Mutating a minibinder against a Hoeflea DUF2293 protein

The target was a DUF2293 domain-containing protein from Hoeflea, possibly a single domain of it.

Target sequence: MTERLFKAKAVEKHMLKHFPNCPPVHRDEIVRRVVKRTWRDATIGRAVGITVTNYIRHRLTDYEMLMKRHGLTREEARAAEAGTVKVILQSWQKPLDQAELRITILPIKIGNDVDGNDDA

Starting binder, 67 residues: SRRERIMRSFYASMKSNQELHMQALAKQHGLDLDDPEDAAKVVELYQEFYEERQAKLLAILDKREKQ

Modelled complex:
């Protein structure tokens, strides 16, 4: 069994190639998380893929809040947020778009529980 | 109730992350939010995304209440 430490430049290159639409602030943090630990029997692609997925789930979804505040199990929280993780992950894997995406105010009909949103 | 608190938290999260999720859906589907036709498609994708997440969470909560 082989423990590996990946170099920051190699991880950054991998991120830019496979996750070109990942925002730099997240890319830099993911690179830092990959390089600060050793990896057992993992390719750079596996190490980055695990780290990217975990980063999205823990930082960019409600996964932690569902477990810590509401007592869902790890499996329940993962299931609840799997769709959000997939959407964000796949958006990062798309080629970099030169045009800045801009959301205008859109009329959105979302269930009966959004009618309290008066300031949007 | 616990169920009501969880769903309120979910709706608040969806509201505060609406822009993030719409931008991610647009990029995932190659849609340009500055194009009104594409923006309308993103709204539809967001509604489906919202409904799927809501249904999944409610199913999880329903299972816990019966256990």
């Amino acid at each position: 069994m082989t423990e590996r430490l990946f170099k920051a430049k190699a991880v950054e290159k991998h991120m830019l190639k496979h996750f070109p639409n990942c925002p730099p602030v997240h890319r830099d943090e993911i690179v830092r998380r990959v390089v600060k630990r050793t990896w057992r029997d993992a390719t750079i692609g596996r190490a980055v893929g695990i780290t990217v997925t975990n980063y999205i789930r823990h930082r960019l979804t409600d996964y932690e809040m569902l477990m810590k505040r509401h007592g869902l199990t790890r499996e329940e929280a993962r299931a609840a947020e799997a769709g959000t993780v997939k959407v964000i992950l796949q958006s990062w894997q798309k080629p970099l778009d030169q045009a800045e995406l801009r959301i205008t105010i859109l009329p959105i009909k979302i269930g009966n529980d959004v009618d309290g949103n008066d300031d949007a | 109730s616990r169920r009501e608190r969880i769903m309120r938290s979910f709706y608040a999260s969806m509201k505060s992350n609406q822009e993030l999720h719409m931008q991610a859906l647009a990029k995932q589907h190659g849609l340009d939010l500055d194009d009104p036709e594409d923006a309308a498609k993103v709204v539809e994708l967001y509604q489906e995304f919202y409904e799927e997440r809501q249904a999944k969470l409610l199913a999880i909560l329903d299972k816990r209440e019966k256990q």

The site lay mainly along the target's helices and loops from Leu60 to Pro95, a mix of charged, polar and hydrophobic residues facing two binder helices. All structures and outcomes here were computational predictions, and none came from an experiment. Each round mutated the best binder so far, called the incumbent.

Round 1. Arg2 to Glu with Lys27 to Tyr scored far below the starting design. In the binder's first helix, Arg2 had hydrogen-bonded to the backbone of target His70, and Lys27 had rested against target Asn21 and Ser91. The variant could not be placed reliably, so neither mutation could be singled out. Both were discarded.

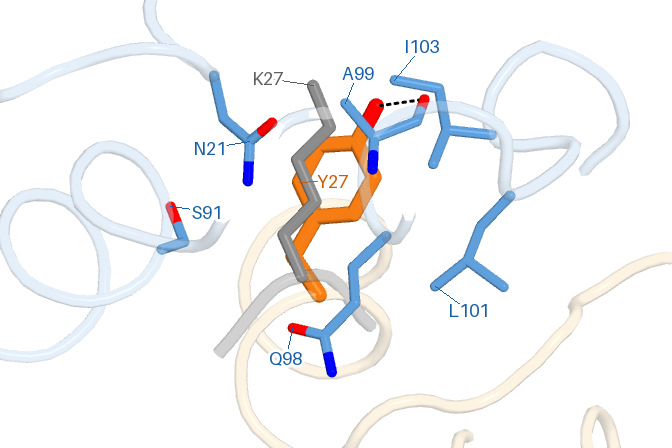
Lys27 to Tyr near target Asn21 and Ser91, with the old side chain gray, the new one orange and target residues blue. Dashes in these pictures mark polar contacts in a single prediction; only those that persist from model to model count as bonds in the text.

Round 2. Ser9 to Ala with His21 to Ala was computed to be unfavorable. Ala9 still lay against target His70, while position 21 traded a faint touch on target Thr84 for one on Val87. The binder shifted, its Ile6 moving from target His70 to Leu72. Removing these polar groups may have loosened its seating, and the pair was dropped.

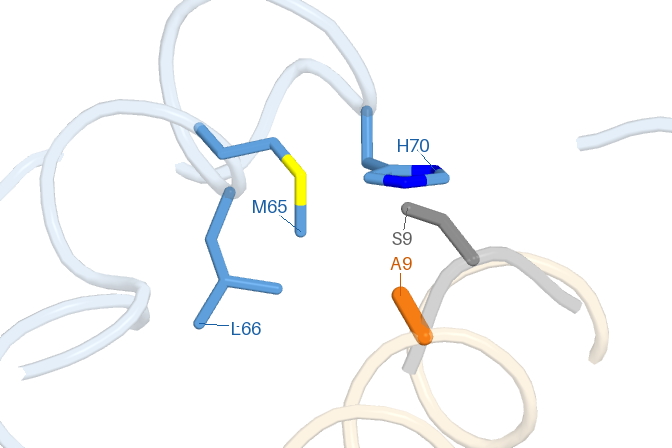
Ser9 to Ala beside target Met65, Leu66 and His70.

Round 3. Arg53 to Leu was predicted to diminish binding. From the second helix, the arginine had formed salt bridges with target Asp62 and Glu81 and a hydrogen bond to Thr84. Leucine, which can do neither, lay against target Gly83 in a shifted pose. This acidic patch apparently wanted a positive partner, and Arg53 stayed.

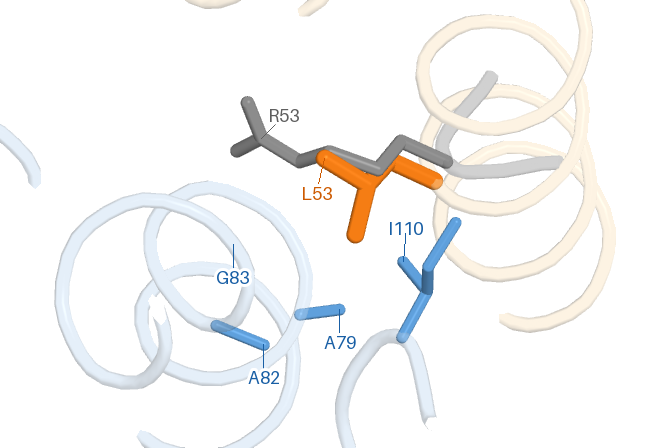
Arg53 to Leu near target Ala79, Ala82 and Gly83, with the old binder laid onto the new pose.

Round 4. Ile6 to Gln with Ala39 to Val was predicted to be very harmful and was rejected. Ile6 had packed against target His70, whereas Ala39, in the second helix, had only grazed target Leu106. No trustworthy pose emerged. Losing hydrophobic packing at position 6 was a plausible cause, though it was not tested alone.

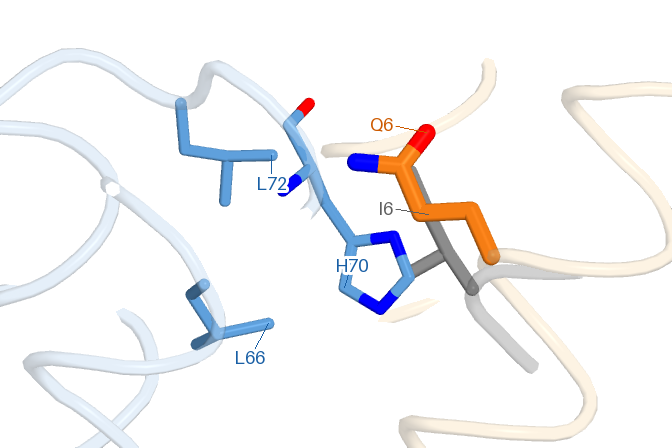
Ile6 to Gln near target Leu66, His70 and Leu72, with the variant laid onto the earlier pose.

Round 5. Leu31 to Glu with Leu57 to Thr scored far below the incumbent. Leu31, in the binder's loop, had no persistent target contact, and Leu57, in the second helix, only brushed target Leu66, Leu72 and Ala80. Such light contacts did not explain why the variant lacked a reliable pose; the leucines may have supported the binder's own fold. Both were retained.

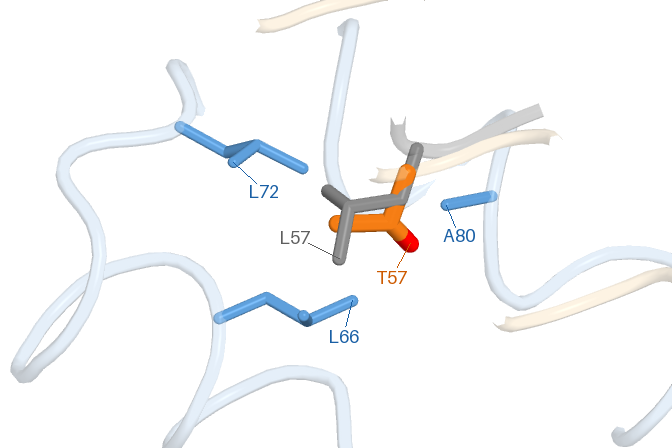
Leu57 to Thr near target Leu66, Leu72 and Ala80.

Round 6. Gln18 to Glu was predicted to boost binding, and the variant became the incumbent. In the first helix, Gln18 had skimmed target Ile108 and Ile110, while Glu18 made no lasting contact. The pose shifted, but the contacts at this position did not explain the gain.

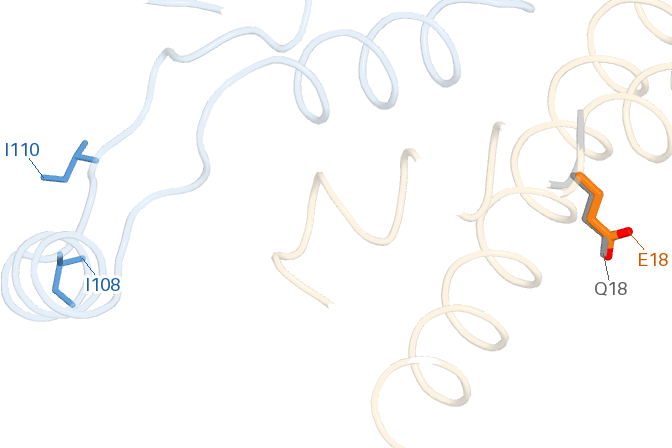
Gln18 to Glu near target Ile108 and Ile110.

Round 7. Ser9 to Asp with His21 to Tyr was computed to be strongly favorable, and both were carried forward. Asp9 kept serine's packing on target Met65 and hydrogen bond to His70, and its carboxylate added a salt bridge with Arg69. The larger Tyr21 ring packed against target Thr84, which histidine had hardly reached. Either change could have contributed.

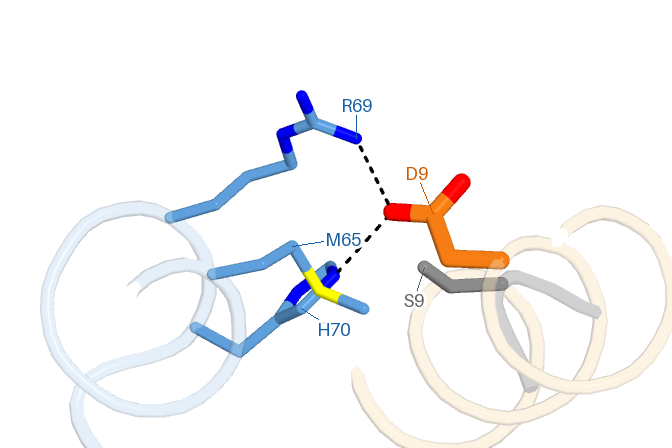
Ser9 to Asp beside target Met65, Arg69 and His70.

Round 8. Arg5 to Glu with Ile6 to Thr scored below the incumbent and was set aside. Position 5 only grazed target His70 before and after. Thr6 kept contact with that histidine and added a hydrogen bond, yet the pair lost ground. As in round 4, a polar side chain may have been a poor substitute for isoleucine.

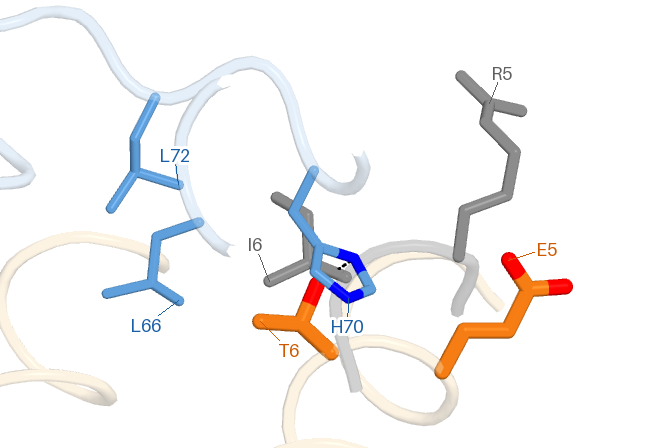
Ile6 to Thr and Arg5 to Glu near target Leu66, His70 and Leu72.

Round 9. Arg5 to Glu with Asp9 to Ser was predicted to be harmless, with no gain to justify keeping it. Glu5 stayed at the fringe of target His70. Ser9 lost the salt bridge with target Arg69 but still engaged Met65 and His70. The result pointed toward Thr6 as the liability in round 8, and toward Tyr21 as the larger contributor in round 7.

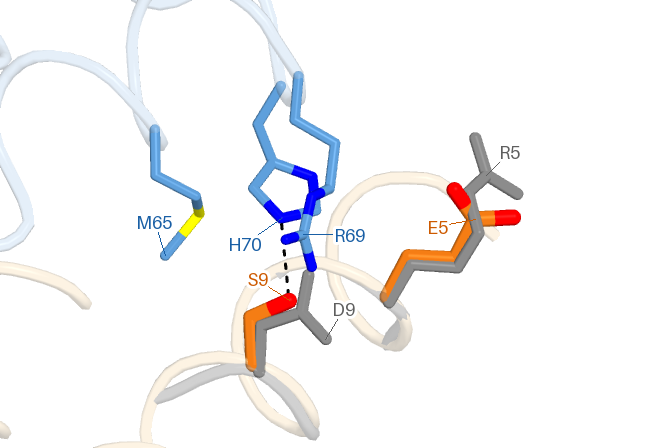
Asp9 to Ser and Arg5 to Glu near target Met65, Arg69 and His70, with the old binder laid onto the new pose.

Round 10. Ala59 to Ser scored about level with the incumbent. Neither side chain at this second-helix position made steady contact with the target, so the added hydroxyl had no partner there. Ala59 remained.

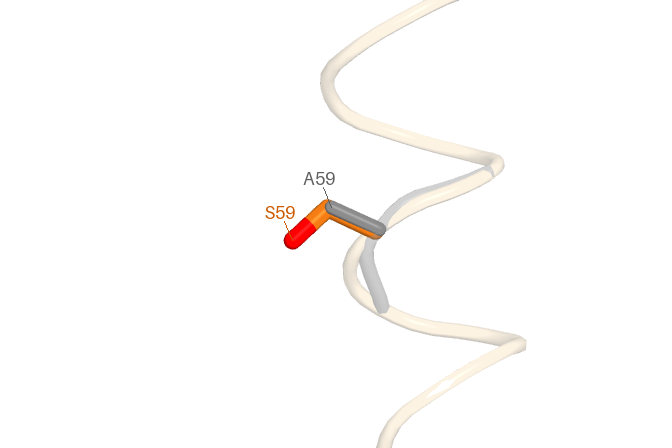
Ala59 to Ser, with the old binder laid onto the new pose and no target residue close enough to draw.

Round 11. Gln28 to Lys with Arg53 to Lys was predicted to be helpful, giving a new incumbent. At the end of the first helix, Lys28 preserved the hydrogen bond and packing with target Gln90 and leaned on Ser91 instead of Val87. Lys53, unlike the earlier leucine, kept the salt bridges with target Asp62 and Glu81 and the bond to Thr84. The credit could not be divided between them.

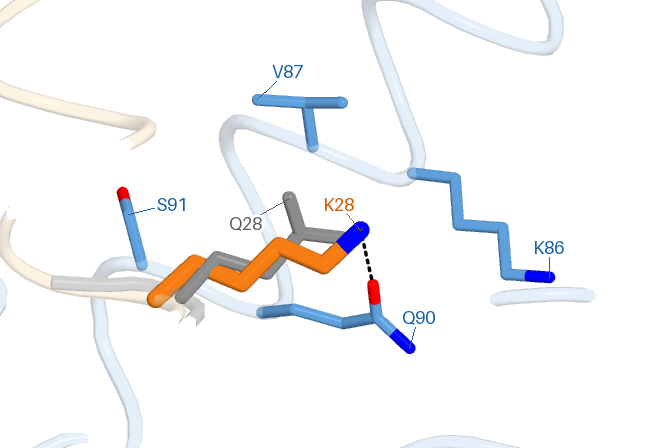
Gln28 to Lys beside target Val87, Gln90 and Ser91.

Round 12. Arg5 to Gly with Phe49 to Tyr was computed to be unfavorable and was not adopted. Tyr49, in the second helix, retained phenylalanine's packing on target Thr84 and Val87 and added a hydrogen bond to Thr84. Gly5 remained marginal to target His70. Glycine may have weakened the first helix, or the hydroxyl may have been costly to bury.

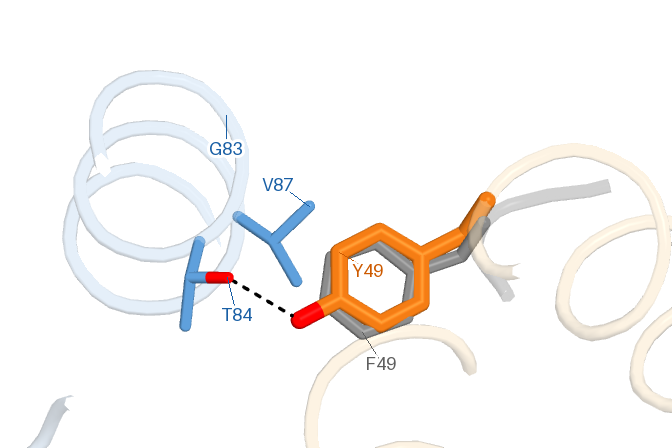
Phe49 to Tyr beside target Gly83, Thr84 and Val87.

Round 13. Arg5 to Tyr with Ala24 to Thr left predicted binding essentially unchanged. Tyr5 only brushed target His70, as arginine had. In the first helix, Ala24 had just reached target Val87 and Ser91, whereas Thr24 packed against Val87 and Ile88. Binder Lys27 meanwhile moved from target Ser91 to Asn21. The incumbent stood.

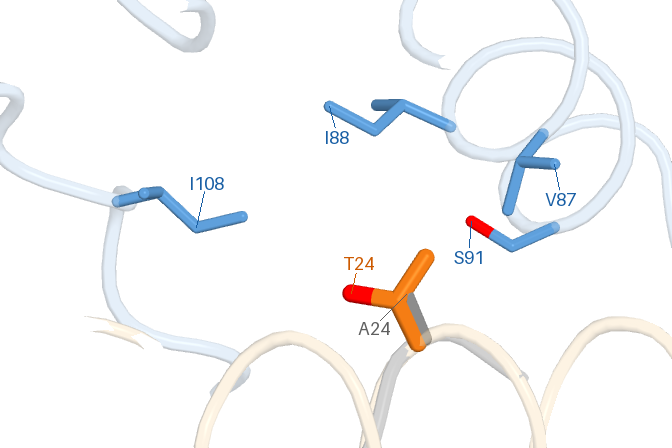
Ala24 to Thr near target Val87, Ile88 and Ser91, with the old binder laid onto the new pose.

Round 14. Arg2 to Lys with Arg5 to Met was computed to be neutral and was not kept. Both arginines by then made only glancing contact with target His70; Met5 did likewise, and Lys2 lost steady contact. These positions seemed to contribute little in this pose.

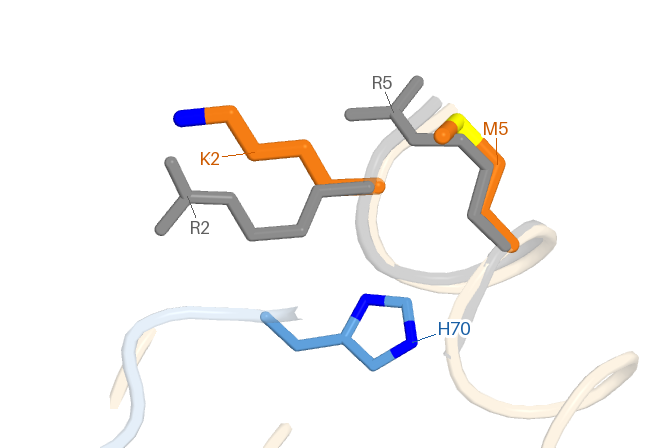
Arg2 to Lys and Arg5 to Met near target His70.

Round 15. Asp9 to Ser with Ala24 to Val scored on a par with the incumbent, which was retained. Ser9 again gave up target Arg69 while holding Met65 and His70. Val24 packed against target Val87, Ile88 and Ser91, but binder Lys53 lost its salt bridge with target Asp62. Gains and losses may have cancelled.

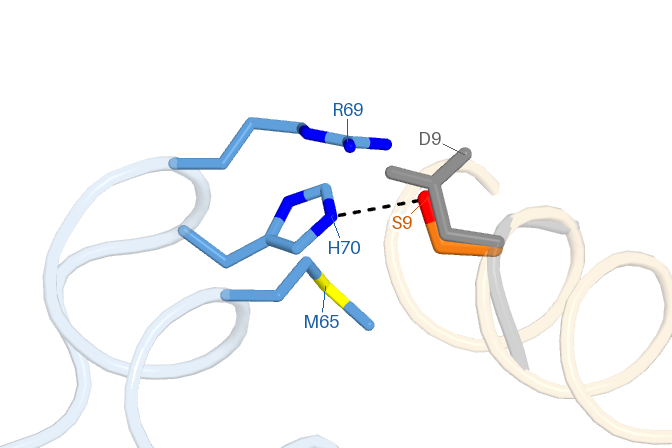
Asp9 to Ser beside target Met65, Arg69 and His70.

Round 16. Ala24 to Ile was predicted to be harmless but no help, so Ala24 stayed. Isoleucine packed against target Val87 and Ile88, while binder Lys53 lost target Asp62 and binder Arg64 lost target Leu72. As with threonine and valine, extra bulk here added contact without a computed benefit.

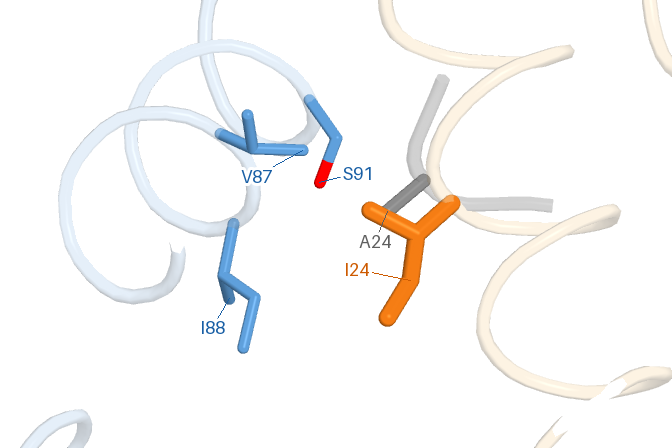
Ala24 to Ile beside target Val87, Ile88 and Ser91.

The best design came from round 11 and carried Ser9 to Asp, Gln18 to Glu, His21 to Tyr, Gln28 to Lys and Arg53 to Lys. It scored far above the start, with a confidently predicted interface.

Final sequence: SRRERIMRDFYASMKSNEELYMQALAKKHGLDLDDPEDAAKVVELYQEFYEEKQAKLLAILDKREKQ

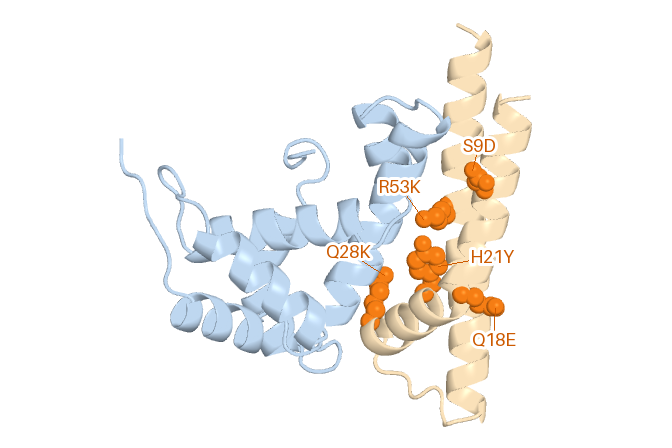
The final complex, with the target pale blue, the binder pale orange and side chains that differ from the start as orange spheres.

The predictions favored a positive side chain at binder position 53, facing target Asp62 and Glu81, and hydrophobic packing from Tyr21, Leu25 and Phe49 over target Thr84 and Val87. Around target His70, they favored isoleucine at position 6 and a small hydrogen-bonding residue, Asp or Ser, at 9. The best design also had Lys28 bonding to target Gln90 and Glu18 without a steady partner. Binder Ser13 met target Asp62, Ile60 covered Glu76, Ala79 and Ala80, and Arg64 paired with Glu76, though these positions, like 25, were never varied.

The clearest thing to avoid was leucine at 53. Polar replacements for Ile6, Leu31 or Leu57, alanines at 9 and 21, and the pairs Glu2 with Tyr27 and Gly5 with Tyr49 were also disfavored, although each mutation was tested only with another. Enlarging position 24 brought no predicted gain.